User: The target is subunit F of the A-type ATP synthase from Methanococcus maripaludis.

Target sequence: MRIGVVGDPDVVVGFRLAGLTDVYEVKSPEQAAKAIEELNNNSEIGLIITTERIGEQIRDSISGVKKIVVEVPDKNGPIVRENDPVKVLVRNAVGVDIK

Starting nanobody sequence: QVQLVESGGGPVEAGGSLRLSCAASGRVLSKIIMAWFRQAPGKEREFLSVLIEAINYTSIADSVKGRFTMSRDPAKITVYLQMNGLKPEDTAVYYCAAVRYIPLSEMYLPSMYDDWGQGTQVTVSS

A model of the two together, with the target as the first chain:
């Protein structure tokens, strides 16, 4: 199983540094919706990680996804800030990702 | 649609243990987020634990940390809540819930979950 990530430029840096490789950098809600759709249609992707800010922007696209989507907090900084629940989730995702 | 059925509740003496089960059926795949909640008489539903099995992620509420543990049987689409050191204040109806997508900061809110079981009663006597 592979893990897919959709995030803005500041957020994706942290995911890449943590070791995730299927990372989509997006700069608009339209790009985010397209990235979500592409990940949803990719049979190797088993789980999608995005941010709560993106989830709010593209709620209709997220609700149509048939895969698990987890939205991590990002409203006041990059994903690598040391919030324990988010840090644990990202470490676990890296641990199951088939690079 | 996901159908959820809780079991394993009942009367127990203070200090005792129970293991609750939630069997999931329907379109239940390893691609689902499952959680435990409880509701004591006259109170709102309280978040206890969540499991995202696909990435081995669990979180547990501080109020029960160290006493309750959430787990899954990999051979079945079944999650468990192991409850140790039970106290009278643990008396409640225990619910299993499921959802496919969730904002992590809101995983404690019952309104974020799409599917619910009927609940199983746990009664802890002094």
């Amino acid at each position: 199983m592979r893990i897919g990530v959709v995030g803005d430029p500041d957020v994706v840096v942290g995911f890449r540094l943590a070791g995730l490789t299927d990372v989509y950098e997006v700069k608009s809600p339209e790009q985010a919706a397209k990235a979500i759709e592409e990940l949803n249609n990719n049979s190797e992707i088993g789980l999608i990680i995005t941010t709560e800010r993106i989830g709010e922007q593209i709620r209709d696209s997220i609700s149509g996804v048939k895969k698990i989507v987890v939205e991590v907090p990002d409203k006041n900084g990059p994903i690598v800030r040391e919030n324990d629940p988010v840090k644990v989730l990202v470490r676990n995702a890296v641990g199951v990702d088939i690079k | 649609q996901v159908q959820l059925v809780e079991s394993g509740g009942g009367p127990v003496e203070a200090g005792g243990s129970l293991r609750l089960s939630c069997a999931a059926s329907g379109r239940v795949l390893s691609k689902i987020i499952m959680a435990w909640f409880r509701q004591a008489p006259g109170k709102e539903r309280e978040f206890l634990s969540v499991l995202i099995e696909a990435i081995n992620y669990t979180s547990i509420a501080d109020s029960v940390k160290g006493r309750f543990t959430m787990s899954r049987d990999p051979a079945k689409i079944t999650v468990y809540l192991q409850m140790n050191g039970l106290k009278p204040e643990d008396t409640a109806v225990y619910y299993c819930a499921a959802v496919r997508y969730i904002p992590l900061s809101e995983m404690y809110l019952p309104s974020m979950y799409d599917d619910w079981g009927q609940g199983t009663q746990v009664t802890v006597s002094s």

Advisor: All the structures and effects discussed here are predictions from a model, and none has been checked by experiment.

User: Numbering each chain sequentially, the first mutation in the binder is isoleucine 32 to leucine, in CDR1. Ile32 only grazes the target's Ile68. What happens?

Advisor: The predicted effect is positive, and this becomes the best design so far. Leu32 still only grazes the target's Ile68, while the binder's Ile52 gains contact with that residue and its Lys31 draws back. A subtle shift in the loops may be responsible.

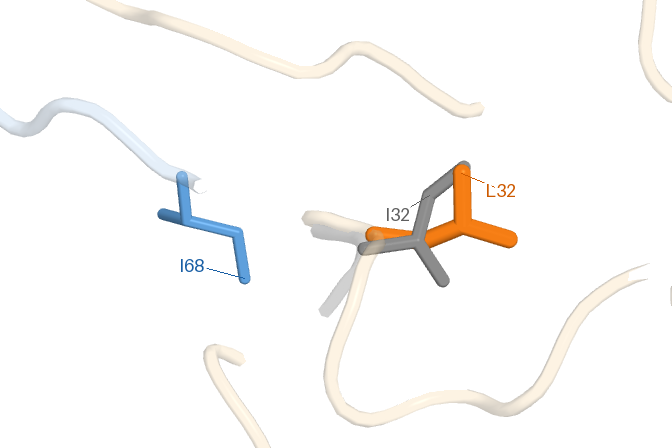
Isoleucine 32 to leucine beside the target's Ile68, with the old side chain gray, the new one orange and target residues blue. Only one of the repeated predictions is pictured each time, with dashes for its possible hydrogen bonds; the description keeps to bonds found in a majority of the models.

User: What about serine 105 to glycine in CDR3? Ser105 hydrogen bonds to the target's Glu52 through both backbone and side chain.

Advisor: That is expected to hurt. Gly105 keeps only the backbone bond, and the binder's Leu104 loses its own bond to Glu52 and its contact with the target's Pro73. The serine hydroxyl probably helps anchor this stretch, which glycine would also make more flexible.

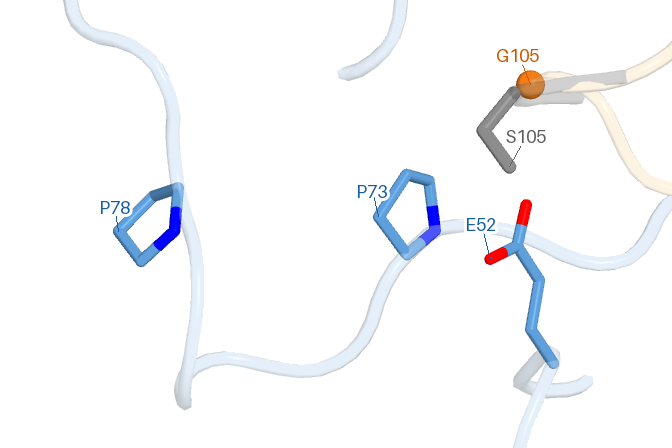
Serine 105 to glycine, with the target's Glu52, Pro73 and Pro78.

User: In CDR2, Ile55 nestles among the target's Leu47, Leu89, Asn92, Ala93 and Val96, with a backbone hydrogen bond to Asn92. How does isoleucine 55 to asparagine fare?

Advisor: It is strongly disfavored by the calculation, and the binder can no longer be placed reliably on the target. This patch is mostly hydrophobic, so a polar amide would likely give up water without finding good partners.

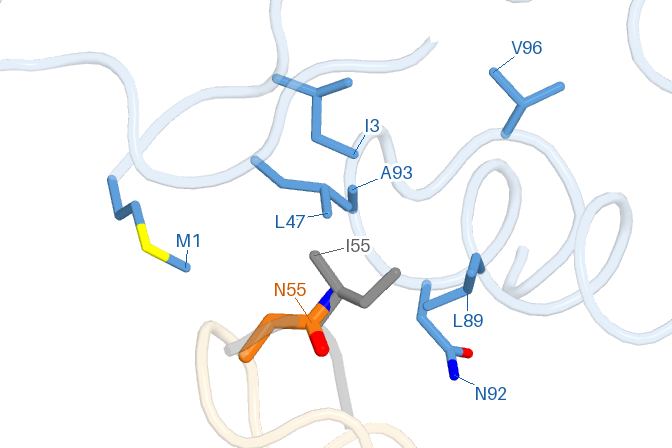
Isoleucine 55 to asparagine, with the target's Met1, Ile3, Leu47, Leu89, Asn92, Ala93 and Val96.

User: Lys31 in CDR1 now just brushes the target's Ile68. What does lysine 31 to tyrosine do?

Advisor: The predicted effect is strongly negative. Tyr31 rests against the target's Met1 and Ile68, but the binder's Ile52, Ile55 and Arg100 lose contact with the target's Ile68, Leu47 and Lys66, respectively. The new local contacts may come at the cost of how the other loops sit.

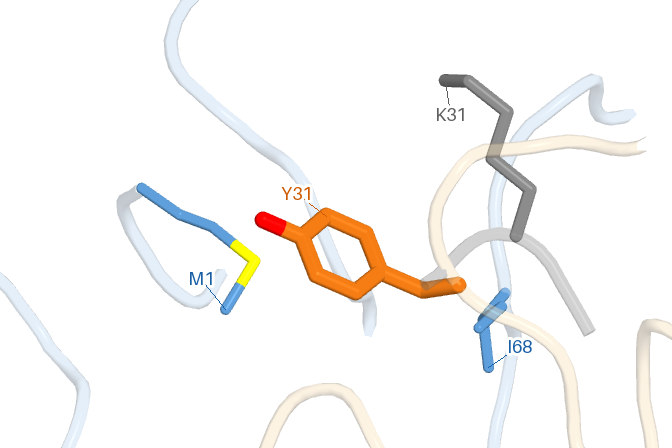
Lysine 31 to tyrosine, with the target's Met1 and Ile68.

User: And isoleucine 33 to leucine? This CDR1 residue lies against the target's Ile68.

Advisor: The calculation disfavors it. Leu33 still meets Ile68, but the binder's Ile52 loses that contact and its Ile55 leaves the target's Leu47. Both side chains are hydrophobic and equal in size, so isoleucine's branched shape seems to matter.

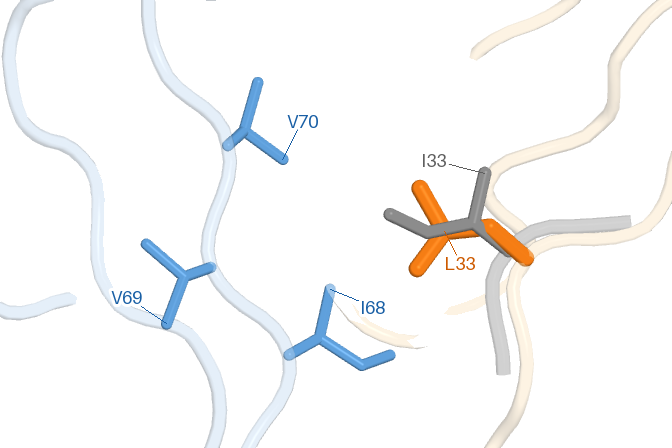
Isoleucine 33 to leucine, with the target's Ile68, Val69 and Val70.

User: Back at Lys31, with its faint contact to the target's Ile68, what about lysine 31 to asparagine?

Advisor: This mutant is expected to hurt a great deal. Asn31 sits against Ile68, while the binder's Ile52 and Ile55 lose the same contacts as with tyrosine, and its Arg100 loses a hydrogen bond to the target's Val65 backbone. The loops may be shifting, though these changes do not fully explain so large a penalty.

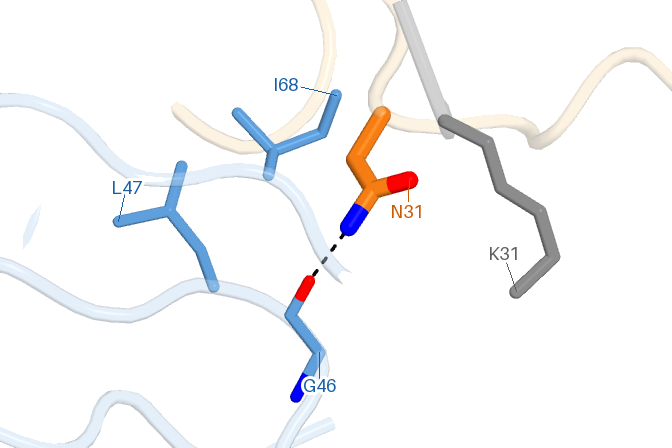
Lysine 31 to asparagine, with the target's Gly46, Leu47 and Ile68.

User: Arg100 in CDR3 touches the target's Lys66, hydrogen bonds to the Val65 backbone and pairs backbone to backbone with Val69. What is predicted for arginine 100 to aspartate?

Advisor: The effect is negative. Asp100 retains only the backbone pairing. The binder's Tyr101 gains hydrogen bonds to the target's Arg59 and Glu71 but leaves Ser63, and its Leu104 leaves the target's Val72. A short, acidic side chain may suit this spot poorly, despite the target's nearby lysines.

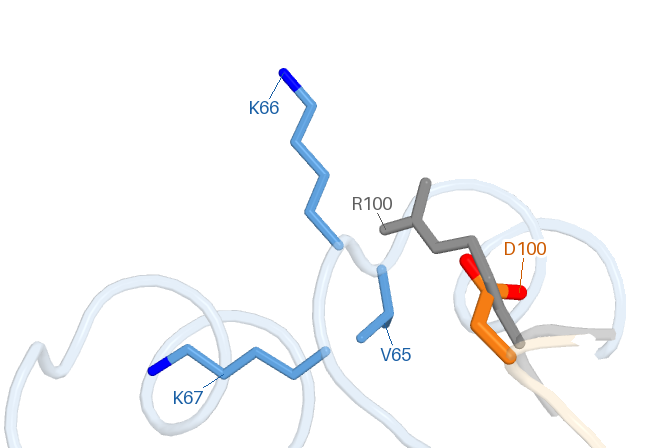
Arginine 100 to aspartate, with the target's Val65, Lys66 and Lys67.

User: Ile33 still lies against the target's Ile68. How about isoleucine 33 to tyrosine?

Advisor: It is heavily disfavored by the calculation. Tyr33 reaches the target's Val70 as well as Ile68, but the binder's Ile52, Tyr101 and Pro103 lose contact with the target's Ile68, Ser63 and Glu71, respectively. Together with the leucine result, this suggests a snug site with little tolerance for a different shape.

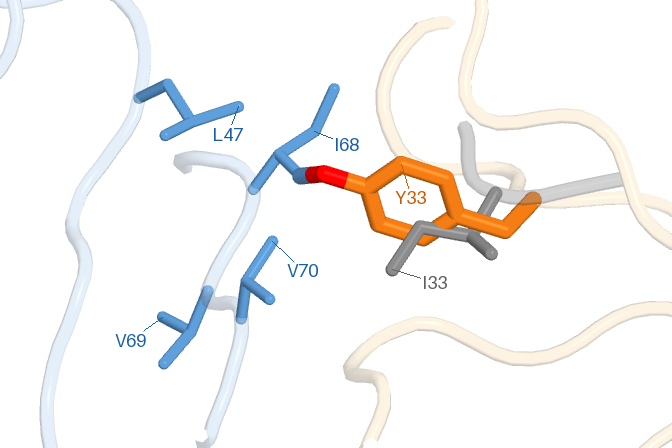
Isoleucine 33 to tyrosine, with the target's Leu47, Ile68, Val69 and Val70.

User: Next come isoleucine 102 to leucine and proline 103 to arginine together, in CDR3. Ile102 pairs its backbone with the target's Val69 and Glu71, and Pro103 touches Glu52 and Glu71.

Advisor: The pair is expected to help, and both are carried into the best design so far. Leu102 keeps the backbone pairing. Arg103 touches the target's Glu52 and forms salt bridges with Glu56 and Glu71, though it comes near the like-charged Arg59. The binder's Tyr101 also gains a hydrogen bond to Glu71, while its Leu104 loses one to Glu52. A polar residue plausibly suits this acidic patch, but neither mutation can be credited alone.

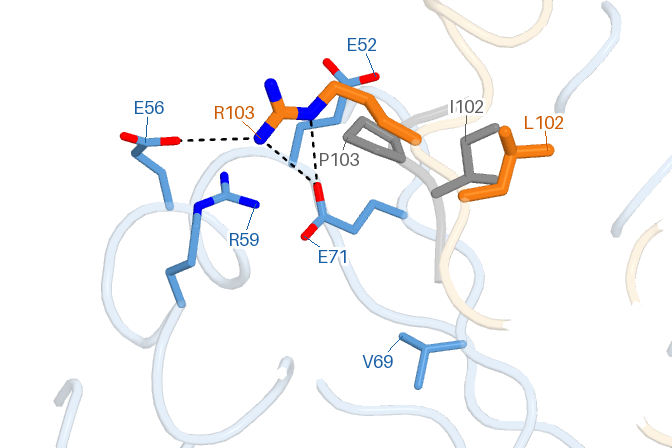
Isoleucine 102 to leucine and proline 103 to arginine, with the target's Glu52, Glu56, Arg59, Val69 and Glu71.

User: Leu32 has only a glancing contact with the target's Ile68. Does leucine 32 to valine matter?

Advisor: The predicted effect is neutral, so leucine stays. Val32 is just as peripheral, which may be why its size matters little. The binder's Arg100 loses its bond to the target's Val65 backbone at no evident cost.

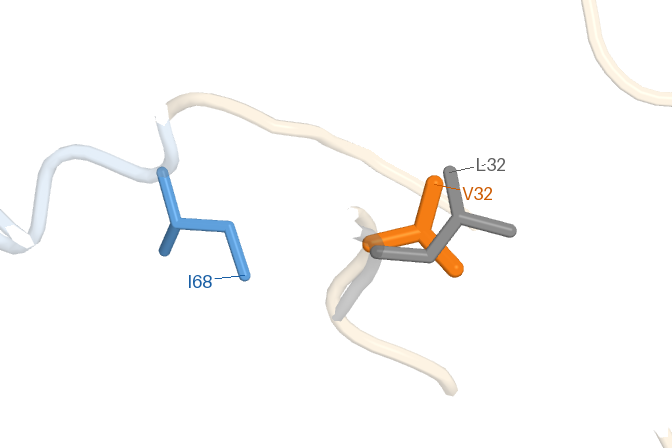
Leucine 32 to valine, with the target's Ile68.

User: What about serine 30 to tryptophan with leucine 32 to phenylalanine? Both CDR1 residues merely skim the target's Ile68.

Advisor: They are expected neither to help nor to hurt, and are not kept. Trp30 finds no lasting contact, and Phe32 still only skims Ile68. Elsewhere, the binder's Ile52 reaches the target's Val70, and its Tyr101 trades a bond to the target's Glu71 for one to the Ile62 backbone. The rings apparently have little to grip.

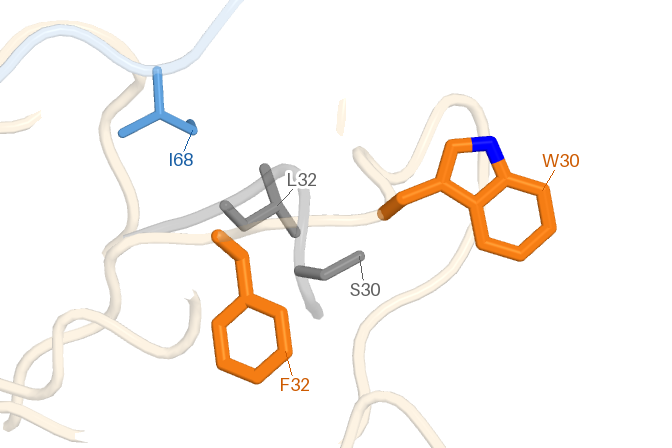
Serine 30 to tryptophan and leucine 32 to phenylalanine, with the target's Ile68.

User: Arg103 touches the target's Glu52 and forms salt bridges with Glu56 and Glu71, near Arg59. What happens with arginine 103 to lysine?

Advisor: The calculation has no real preference, and arginine remains. Lys103 keeps the Glu56 salt bridge and lies against Glu52 and Glu71, still close to Arg59. Arginine's particular head group seems dispensable.

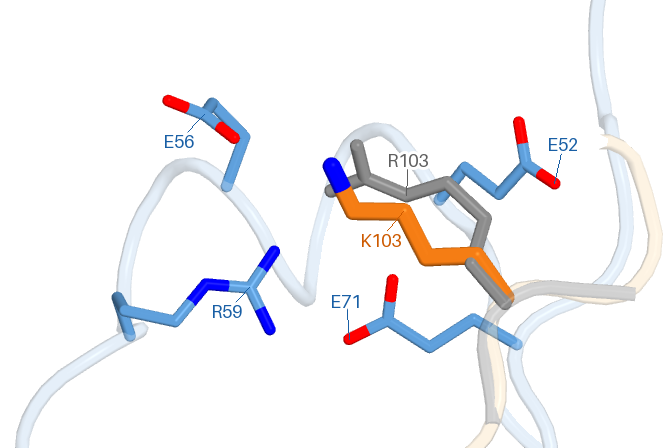
Arginine 103 to lysine, with the target's Glu52, Glu56, Arg59 and Glu71.

User: And arginine 103 to glutamine, among those same target glutamates?

Advisor: Again the predicted effect is neutral. Gln103 touches the target's Glu52 and Glu71 without salt bridges, so positive charge appears unnecessary. Relief from repulsion by the target's Arg59 may offset the lost attraction.

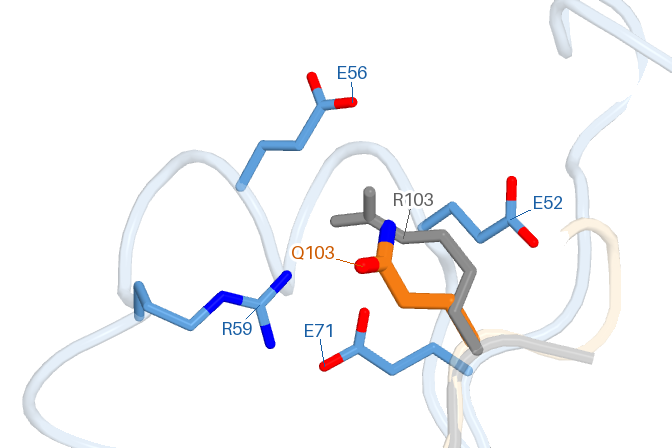
Arginine 103 to glutamine, with the target's Glu52, Glu56, Arg59 and Glu71.

User: This mutant combines asparagine 56 to lysine with arginine 103 to asparagine. Asn56, in CDR2, hydrogen bonds through its backbone to the target's Asn92, and Arg103 has its salt bridges.

Advisor: The combination is neither favored nor disfavored, and is not carried forward. Lys56 preserves the backbone bond, which needs no particular side chain. Asn103 touches the target's Glu52 and Glu71 and hydrogen bonds to Glu52, suggesting that a shorter polar residue can serve too.

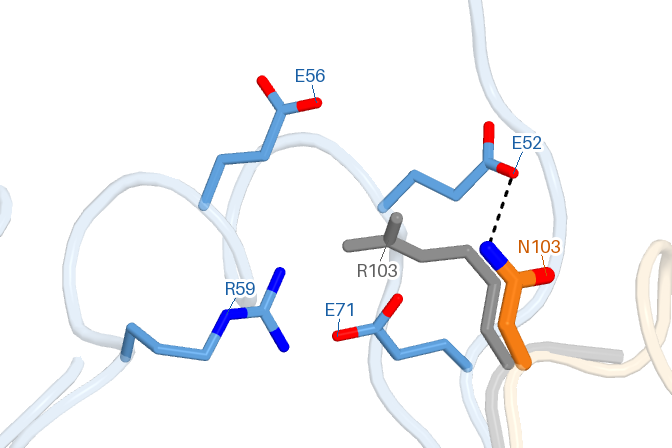
Arginine 103 to asparagine, with the target's Glu52, Glu56, Arg59 and Glu71.

User: What about leucine 32 to tyrosine, where the leucine grazes the target's Ile68?

Advisor: Little change is expected, and leucine is retained. Tyr32 stays at the margin, while the binder's Arg100 and Tyr101 lose hydrogen bonds to the target's Val65 and Glu71, respectively. Position 32 looks tolerant, which leaves leucine's earlier advantage over isoleucine unexplained by direct contact.

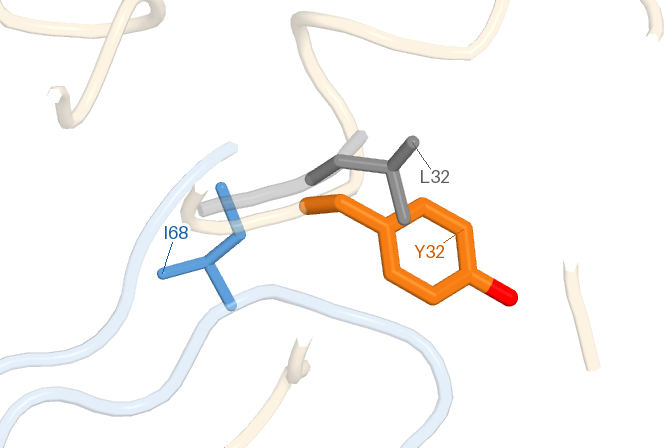
Leucine 32 to tyrosine, with the target's Ile68.

User: Tyr101 in CDR3 touches the target's Ile62, Val69 and Glu71, and hydrogen bonds to Arg59 and Glu71. How does tyrosine 101 to lysine fare?

Advisor: It is favored by the calculation and joins the best design so far. Lys101 runs along the target's Ile62, Ser63, Val65 and Val69, hydrogen bonding to the backbones of Ser63 and Val65. The binder's Leu104 also regains its bond to the target's Glu52. Lysine probably fits because its carbon chain covers hydrophobic surface while its amine reaches backbone carbonyls at the end of a helix.

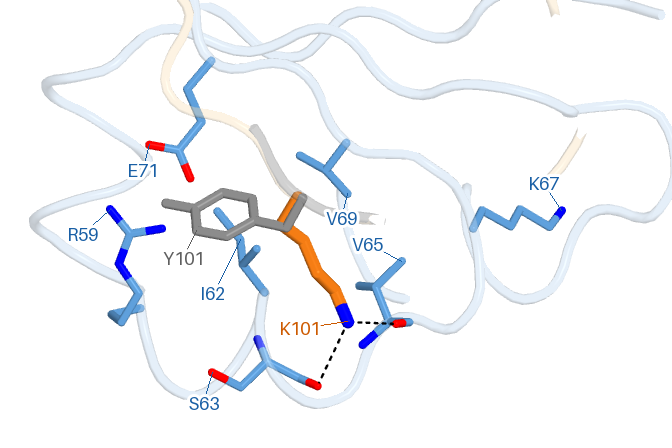
Tyrosine 101 to lysine, with the target's Arg59, Ile62, Ser63, Val65, Lys67, Val69 and Glu71.

User: Now take lysine 31 to asparagine with arginine 100 to glutamine. Lys31 brushes the target's Ile68, while Arg100 now touches Lys66, bonds to its backbone and pairs with Val69.

Advisor: The predicted effect is roughly neutral, so neither is adopted. Asn31 scarcely reaches Ile68, Gln100 keeps only the backbone pairing, and the binder's Lys101 loses some contact with the target's Ser63. Arginine's side-chain contacts therefore look optional here. Asn31 was very costly before, so its effect seems to depend on context, either Gln100 or the CDR3 mutations adopted since.

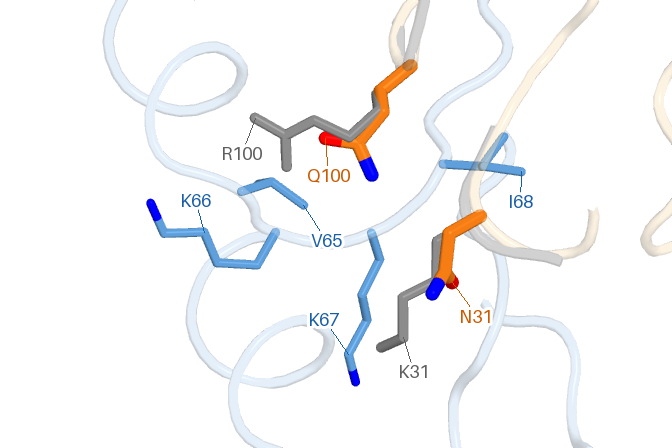
Lysine 31 to asparagine and arginine 100 to glutamine, with the target's Val65, Lys66, Lys67 and Ile68.

User: Tyr57 in CDR2 rests on the target's Val88 and Leu89. What does tyrosine 57 to phenylalanine do?

Advisor: It is expected to make little difference, and tyrosine stays. Phe57 keeps both contacts, so the ring probably does the work without needing the hydroxyl.

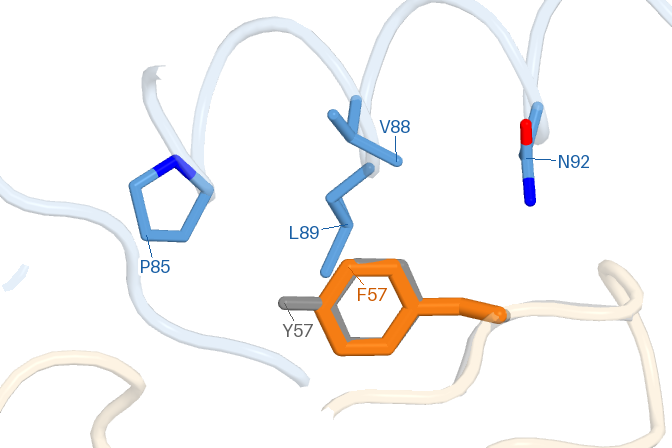
Tyrosine 57 to phenylalanine, with the target's Pro85, Val88, Leu89 and Asn92.

User: And arginine 103 to tyrosine? Arg103, still near the target's Arg59, now lies against Glu52 and Glu71, bonding to the Glu52 backbone and forming a salt bridge with Glu71.

Advisor: The calculation disfavors this mutant. Tyr103 touches the target's Glu52, Glu56 and Glu71 and hydrogen bonds to Arg59, but the binder's Leu104 loses its backbone bond to Glu52. Since uncharged amides were tolerated, the bulky ring is a likelier cause than the missing charge.

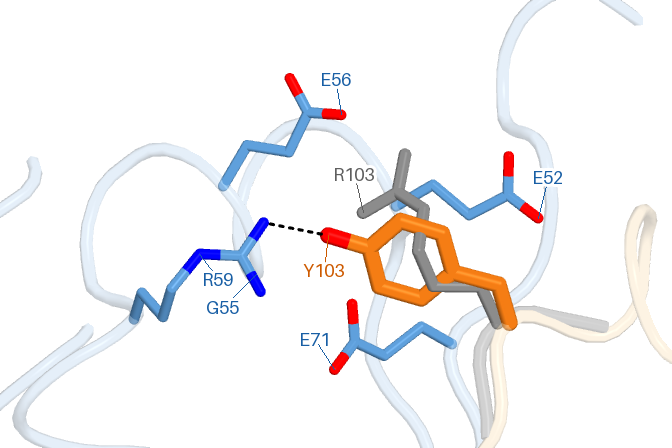
Arginine 103 to tyrosine, with the target's Glu52, Gly55, Glu56, Arg59 and Glu71.

User: Which design comes out best overall?

Advisor: The one combining isoleucine 32 to leucine, tyrosine 101 to lysine, isoleucine 102 to leucine and proline 103 to arginine. The calculation favors it strongly over the starting nanobody and models its interface with confidence.

Final sequence: QVQLVESGGGPVEAGGSLRLSCAASGRVLSKLIMAWFRQAPGKEREFLSVLIEAINYTSIADSVKGRFTMSRDPAKITVYLQMNGLKPEDTAVYYCAAVRKLRLSEMYLPSMYDDWGQGTQVTVSS

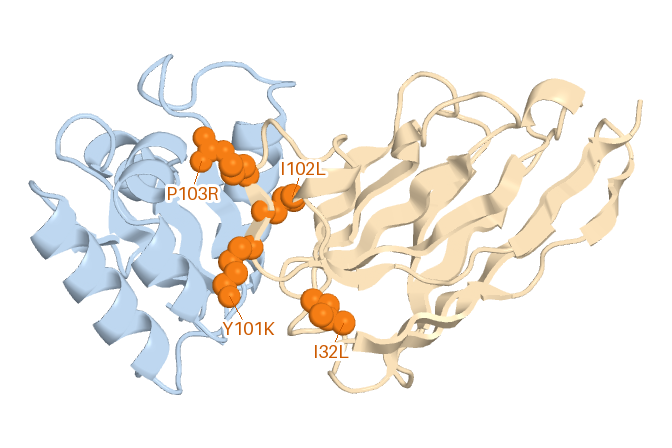
The final complex, with the target pale blue, the binder pale orange and the side chains that differ from the start as orange spheres.

User: So what does this target want from a binder?

Advisor: The predictions favor a CDR3 whose backbone, at positions 100, 102 and 104, pairs with the target's strand at Val69 and Glu71. Around that pairing, they favor lysine at 101 to reach the target's Ser63 and Val65 backbones, a nonaromatic polar residue at 103 beside the glutamates, and serine at 105 to hold the target's Glu52. The binder's Leu104, never varied, covers the target's Val70, Val72, Val86 and Leu89.

The other main anchor is hydrophobic. The predictions favor keeping the binder's Ile55 against the target's Leu89, Ala93 and Val96, and its Ile33 against the target's Ile68. Either tyrosine or phenylalanine serves at 57, beside the target's Val88 and Leu89. Binder position 32 accepts several side chains, with leucine preferred to the original isoleucine, and lysine is the safest choice at 31.

The calculation disfavors asparagine at 55, leucine or tyrosine at 33, tyrosine at 31 or 103, aspartate at 100 and glycine at 105. Extra contacts from a large ring are not expected to help when neighboring residues lose their own.